Client: What is the starting design, and how does it sit? The target is a dTDP-4-dehydrorhamnose 3,5-epimerase family protein from the Terrabacteria group.

Target sequence: MRVHGAVARRLKVNRDASGILVEVLRADWPDVFDAEARPFAQTYYSITPAGLARDETVWHVHQLQEDRFAVANGDIVLALWDGRPESPTRGTLDLLPMGASMPDDHQHAVLIPRRVHHGFLVAGSRPATLMNFPTKLYNPRDEGRDAFAAVGACFHDGQPFTWTRVREMLAS

Starting 76-residue minibinder: SEEIEEALQELLEMLESGDVEEFVERARELKKEFKGDLYKVLSLYQELDELYAEYGAKYADNEAFQEVMAEILGVE

Predicted structure:
């Protein structure tokens, strides 16, 4: 991850004849957890159909909470855009593959800092089960949604960010 | 996987040695080879994004370097 403050923590995949077990958040992981600054508050999961994005033309962003994403099944492309004015990585687009198709040594939990725009596209043919461990309880006043066009996120060549172009990248 | 990590390490070593023409040729080969594989496509993207942050200014006037970076990072 190039976005300042974002963390792609590599997870240990415990594999045996019965399948896998993966710890996705532990209180003794100081890079993604702290009892006061980054506590456990809630967890939830979503299931998003193959080929869809959350969301197609809108970023998600929070002013108060941080997110901790893990993918339990299916595959996604996670996108982060750093538009924070004071950030040393302002103007950075991170694209990270996450999911069951990644090698065991490339399974990640991703910490998404406050004020970083984010979203994901479901890749491949399976629905994606995304788990989140936010640092706050649900607060509808902290659920920011900003149109891609208004944020001005872009690829390296300055072209506007769209999931259509990410889909083209994966197909080409 | 170790095979992908080795290929991406080669790209770094080429830029460290100043072998920019080899870098450009190899990056295009990997793009073609990795096509259709989510992990491989995005691993190449992430490596080149890091390499551009480090070497982009050094090779600002190198047209072939800038073109291959735009192809992979700009999603041409």
């Amino acid at each position: 991850m190039r976005v300042h403050g974002a963390v792609a923590r590599r997870l240990k995949v415990n594999r045996d004849a019965s399948g896998i077990l993966v710890e996705v958040l532990r209180a003794d992981w100081p890079d993604v957890f702290d009892a006061e600054a980054r506590p456990f508050a809630q967890t939830y999961y979503s299931i998003t159909p193959a080929g869809l994005a959350r969301d197609e033309t809108v970023w998600h962003v929070h002013q108060l909470q941080e997110d901790r994403f893990a993918v339990a099944n299916g595959d996604i492309v996670l996108a982060l855009w750093d538009g924070r004015p004071e950030s040393p990585t302002r103007g950075t687009l991170d694209l990270l593959p996450m999911g069951a198709s990644m090698p065991d040594d490339h399974q990640h939990a991703v910490l998404i800092p406050r004020r970083v725009h984010h979203g994901f596209l479901v890749a491949g043919s399976r629905p994606a089960t995304l788990m989140n461990f936010p640092t706050k309880l649900y607060n509808p006043r902290d659920e920011g949604r900003d149109a891609f066009a208004a944020v001005g996120a872009c690829f390296h060549d300055g072209q506007p960010f769209t999931w259509t172009r990410v889909r083209e990248m994966l197909a080409s | 996987s170790e095979e992908i990590e080795e290929a991406l390490q080669e790209l770094l070593e080429m830029l460290e040695s100043g072998d920019v023409e080899e870098f450009v040729e190899r990056a295009r080969e990997l793009k073609k080879e990795f096509k259709g594989d989510l992990y491989k496509v995005l691993s190449l993207y992430q490596e080149l994004d890091e390499l551009y942050a480090e070497y982009g200014a050094k090779y600002a006037d190198n047209e072939a370097f800038q073109e291959v970076m735009a192809e992979i990072l700009g999603v041409e």

Consultant: All structures and binding effects here are computed, not measured. The binder's third helix supplies most contacts. Its L38, V41, L42 and Y45 cover a greasy target patch including V77, L95, P97, M169 and L170, while D49 and E50 meet target R2. Each round is compared with the parent, the best design so far.

Client: Is binding preserved in the G74D variant?

Consultant: No, it's predicted to be reduced. Binder G74, in a loop, grazes target F155, H156, D157 and R165. With aspartate, no dependable binding pose emerges, perhaps because it brings negative charge near target D157.

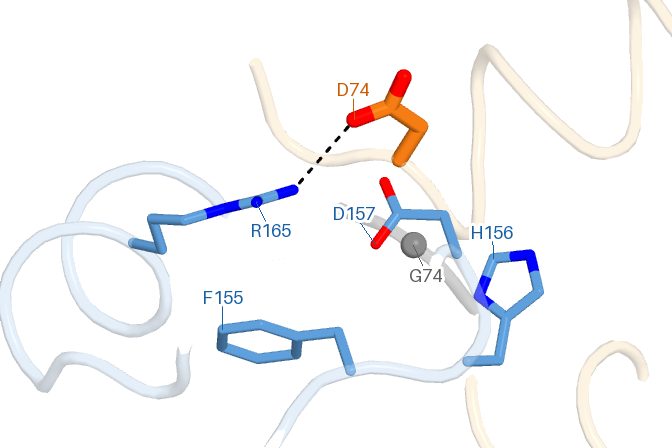
G74D near target F155, H156, D157 and R165, with the old side chain gray, the new orange and target residues blue. Here and below, any dashes link polar atoms that lie close in one sampled model; only those that persist from model to model count as bonds in the text.

Client: Does L42Q hold on to the target more tightly?

Consultant: Seemingly not; its predicted grip loosens sharply. Binder L42 rests against target V77 and P97, and the variant cannot be placed reliably. A polar amide probably suits that greasy surface poorly.

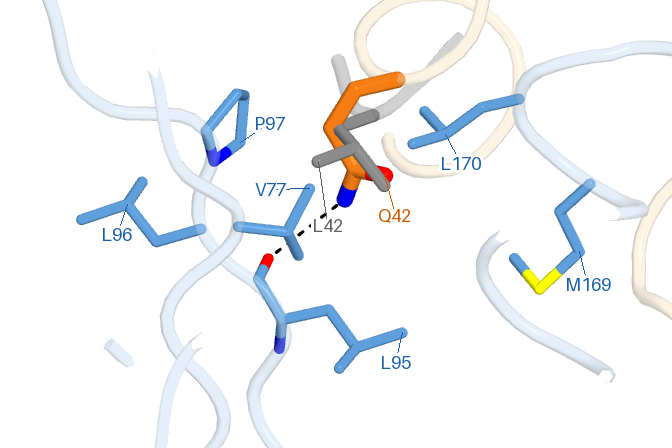
L42Q with target V77, L95, P97 and M169.

Client: Assume E50R is introduced. Is binding predicted to drop?

Consultant: No, it's predicted to rise, making this the new parent. Binder E50 lies against target R2, whereas arginine only brushes it, and binder L42 gains target M169. Charge alone would favor glutamate, so these contacts don't readily explain the gain.

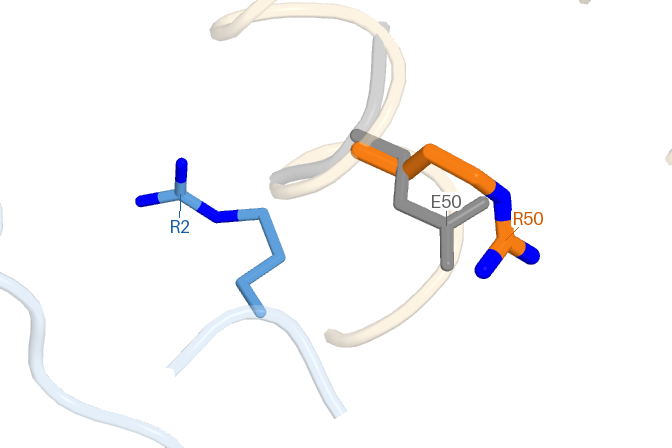
E50R beside target R2.

Client: Does binding survive Q46M?

Consultant: No, it's predicted to fall steeply. Binder Q46, on the third helix, now just skims target L95, L96 and P97. Methionine leaves the pose uncertain, and such light contacts don't reveal why.

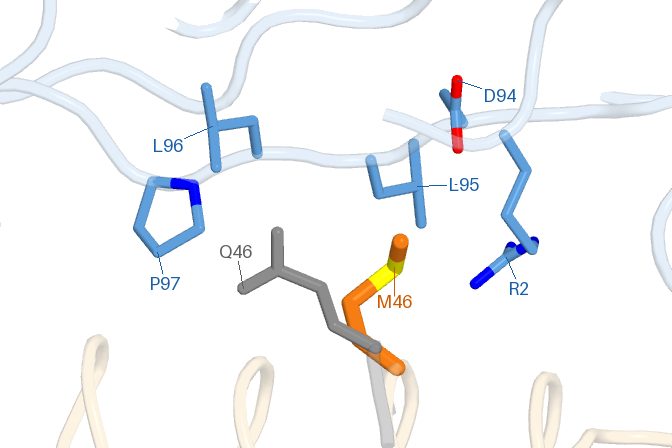
Q46M with target L95, L96 and P97.

Client: Do R50M, Y52F and L73Q together tighten the grip?

Consultant: Seemingly not; the modelled grip is far looser, with no trustworthy pose. In the parent, R50 brushes target R2, Y52 and L73 touch target H156, and L73 also hydrogen-bonds to it, backbone to backbone. Disturbing that contact may matter, but no single mutation can be blamed.

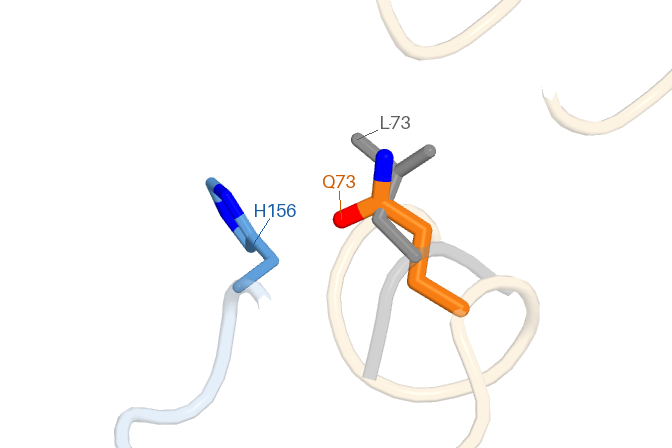
L73Q near target H156, with the variant laid onto the parent's pose.

Client: Suppose we make Y45F. Is binding predicted to drop?

Consultant: Yes, it's predicted to drop greatly. Binder Y45 leans on target L95, and phenylalanine yields no convincing placement. Only the hydroxyl is removed, which suggests it matters, though the contacts don't show how.

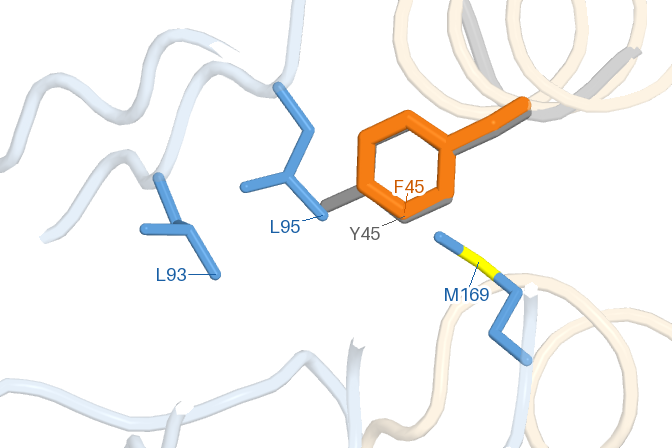
Y45F near target L93, L95 and M169, with the variant laid onto the parent's pose.

Client: Is binding preserved with D49S?

Consultant: Preserved and improved, by prediction, so it is carried forward. Binder D49 forms a salt bridge with target R2 but sits near negative target D94. Serine hydrogen-bonds to R2 without that repulsion, which may outweigh losing both the bridge and binder L42's contact with target M169.

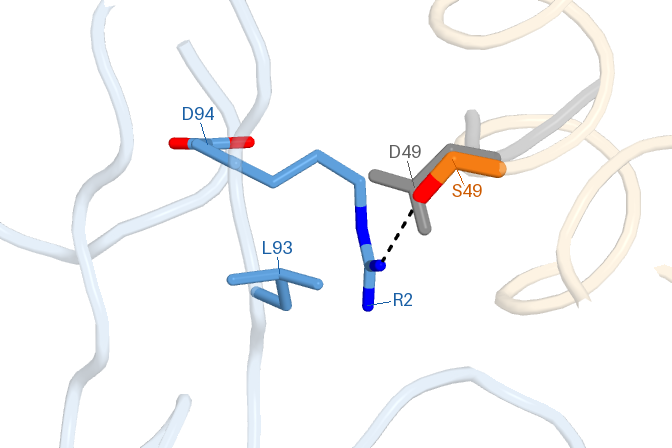
D49S with target R2, L93 and D94.

Client: Does the S1T and E76N variant hold on more tightly?

Consultant: Seemingly yes, in the model, and both mutations stay. T1 keeps serine's contacts with target P103 and D105. At the binder's other end, E76 has no steady partner, whereas N76 hydrogen-bonds to target R165. The backbones of binder L73 and G74 also gain bonds to target H156 and R165, respectively. A better anchored tail is plausible, though neither mutation is isolated.

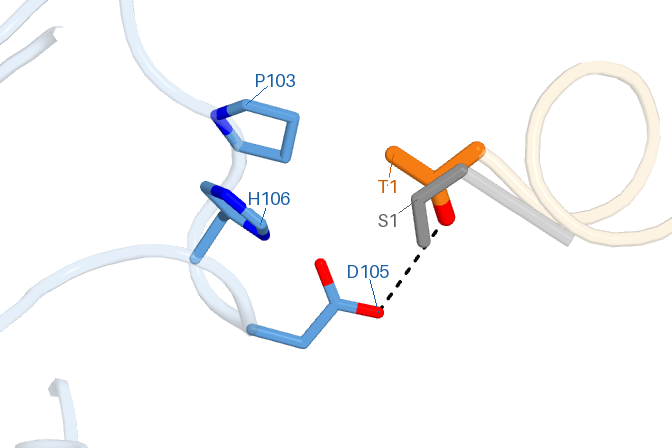
S1T with target P103, D105 and H106.

Client: Assume V41K, Q46M and D61K go in together. Should binding drop?

Consultant: Yes, a large drop is predicted, and the pose becomes unreliable. In the parent, V41 touches target M169, Q46 skims the target around L95, and D61 has no lasting contact. Lysine against a greasy methionine is one suspect, but Q46M has also fared badly alone.

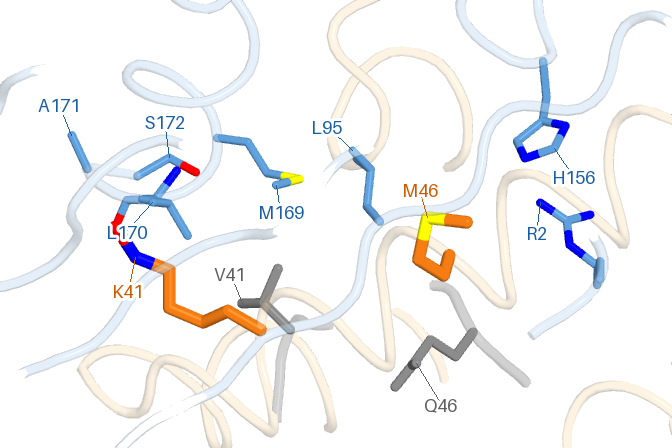
V41K and Q46M with target L95, H156, M169 and L170.

Client: Is binding preserved with L42V, Q46M and Y52K?

Consultant: It's predicted to improve, and all three enter the parent. The pose shifts. Binder V42 exchanges leucine's contact with target V77 for L95, keeping P97 and M169. M46 nestles among target L93, L95, F155 and H156, where glutamine made only glancing contacts. K52 trades tyrosine's contact with target H156 for a salt bridge to D157. Perhaps the smaller valine lets the helix settle where methionine fits, but the credit belongs to the combination.

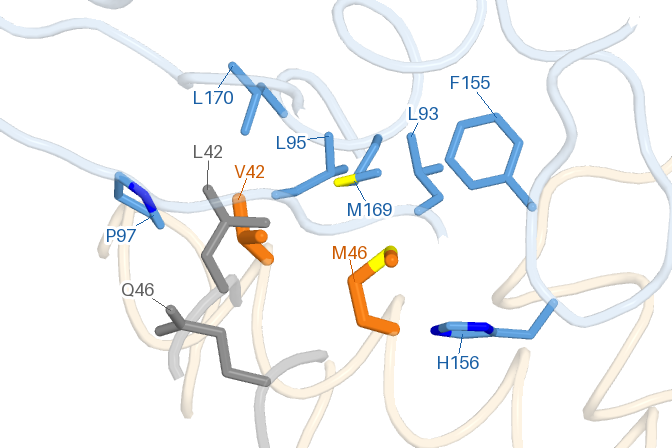
L42V and Q46M with target L93, L95, P97, F155, H156 and M169.

Client: Does K31R grip more tightly?

Consultant: Seemingly not; its predicted grip stays similar, so the parent stands. Binder K31, on the second helix, touches target S172, while arginine hardly reaches it. This edge contact probably contributes little.

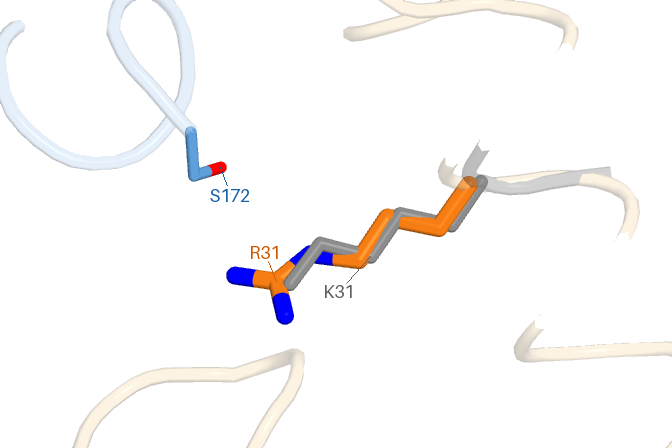
K31R beside target S172.

Client: Suppose Y39L and V41Y are introduced. Is a drop predicted?

Consultant: Yes, a large one. Binder L39 keeps tyrosine's contact with target H106 but swaps P97 for P103. Y41 keeps valine's contact with target M169 and hydrogen-bonds to S172, yet loses L170. Binder V42 and Y45 also lose target M169 and R165, respectively. The bulkier residue at 41 may disrupt the fit, though either mutation could be responsible.

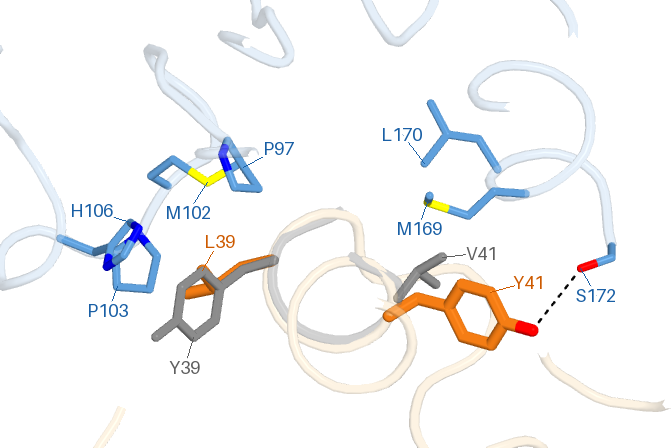
Y39L and V41Y with target P97, P103, H106, M169, L170 and S172.

Client: Is binding preserved in the G74Q variant?

Consultant: Yes, essentially preserved in the prediction, and the parent is unchanged. Binder G74 grazes target R165. Q74 bonds to it through its own backbone and reaches the backbones of target E168 and M169, without evident benefit. Since glutamine is tolerated, aspartate's earlier trouble may reflect charge more than size.

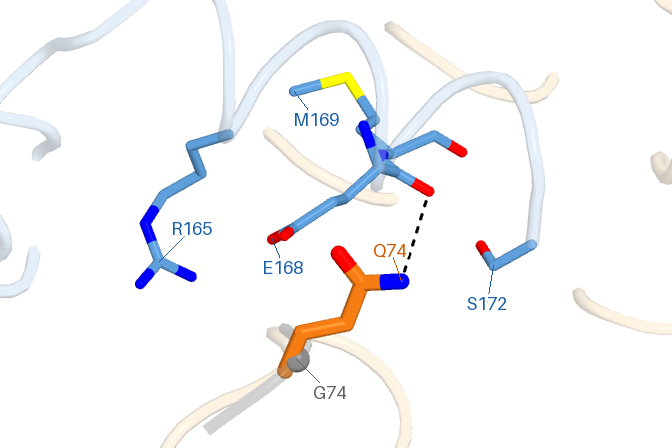
G74Q with target R165, E168 and M169.

Client: Do T1D and S49D strengthen the hold?

Consultant: Seemingly not; the computed hold is much weaker. Binder residue 1 touches target H106 either way. Since the pose shift, binder S49 hydrogen-bonds to target D157 and the backbone of H156 and D157. Aspartate still bonds to H156 but puts like charge beside D157, while binder V42 loses target L95 and M169. Repulsion is a likely contributor, although T1D may share the blame.

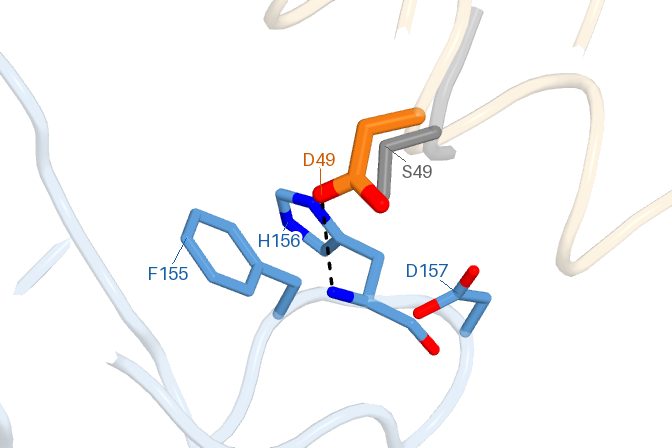
S49D with target F155, H156 and D157.

Client: Assume M46Q and S49D are made together. Is binding expected to drop?

Consultant: Yes, it's predicted to drop heavily, and the pose moves. Binder Q46 gives up methionine's greasy cluster for a hydrogen bond to target L95's backbone. D49 leaves serine's partner, target D157, for a salt bridge with R2, again close to D94. These restored starting contacts apparently cannot replace the lost ones.

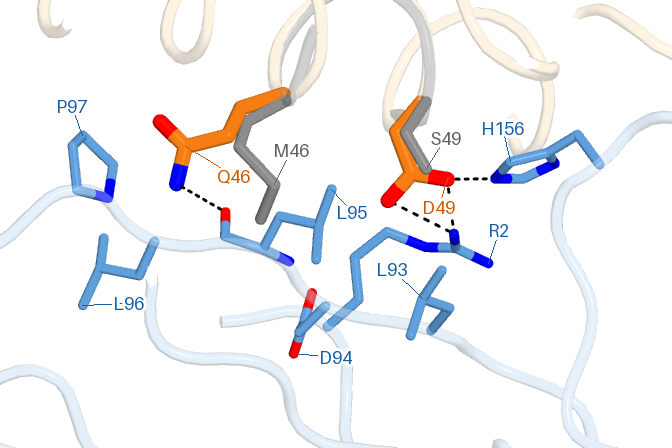
S49D and M46Q with target R2, D94, L95 and H156, with the parent laid onto the new pose.

Client: Does binding survive T1S with R50E?

Consultant: No, it's predicted to be greatly reduced. Binder S1 has less contact with target H106 than threonine does. R50 touches and hydrogen-bonds to target H156 despite the positive R2 nearby. Glutamate forms a salt bridge with R2 but loses H156, and binder V42, Y45 and M46 each shed contacts. That fits arginine's earlier advantage, though T1S is not separated out.

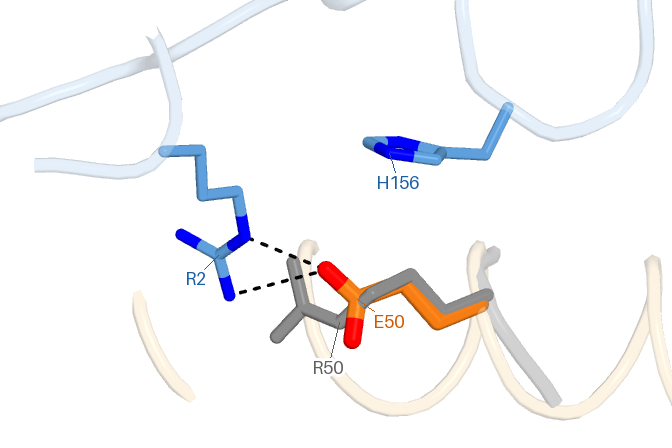
R50E with target R2 and H156.

Client: Which design comes out best?

Consultant: The one from round ten, carrying S1T, L42V, Q46M, D49S, E50R, Y52K and E76N. It is predicted to bind far better than the start, with a confidently modelled interface.

Its sequence: TEEIEEALQELLEMLESGDVEEFVERARELKKEFKGDLYKVVSLYMELSRLKAEYGAKYADNEAFQEVMAEILGVN

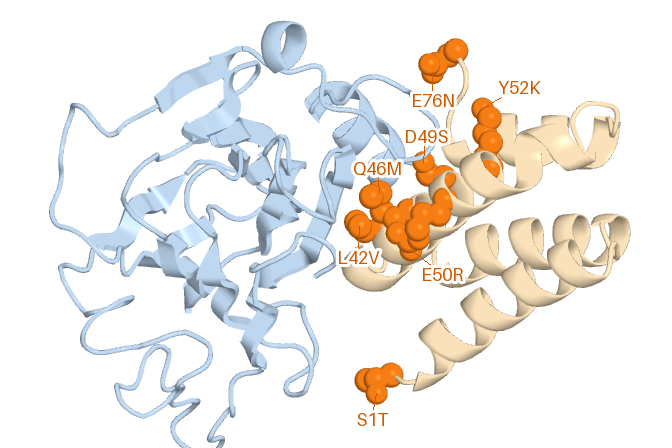
The whole final complex, with the target pale blue, the binder pale orange and side chains that differ from the start as orange spheres.

Client: What does this target want from a binder?

Consultant: The predictions favor a helix with a greasy face over target L95, P97, M169 and L170: leucine at binder position 38, compact valines at 41 and 42, and tyrosines at 39 and 45. Methionine at 46 reaches target L93 and F155, but is favored only alongside V42 and K52. Around target H156 and D157, they favor small, neutral serine at 49, arginine at 50 and lysine at 52. Binder positions 31 and 74 allow some variation.

They disfavor glutamine at 42, phenylalanine at 45 and aspartate at 49 or 74, and less certainly, charge or bulk at 41. Avoid chasing a salt bridge to target R2, since designs making one from 49 or 50 are predicted to bind less well than their counterparts without it.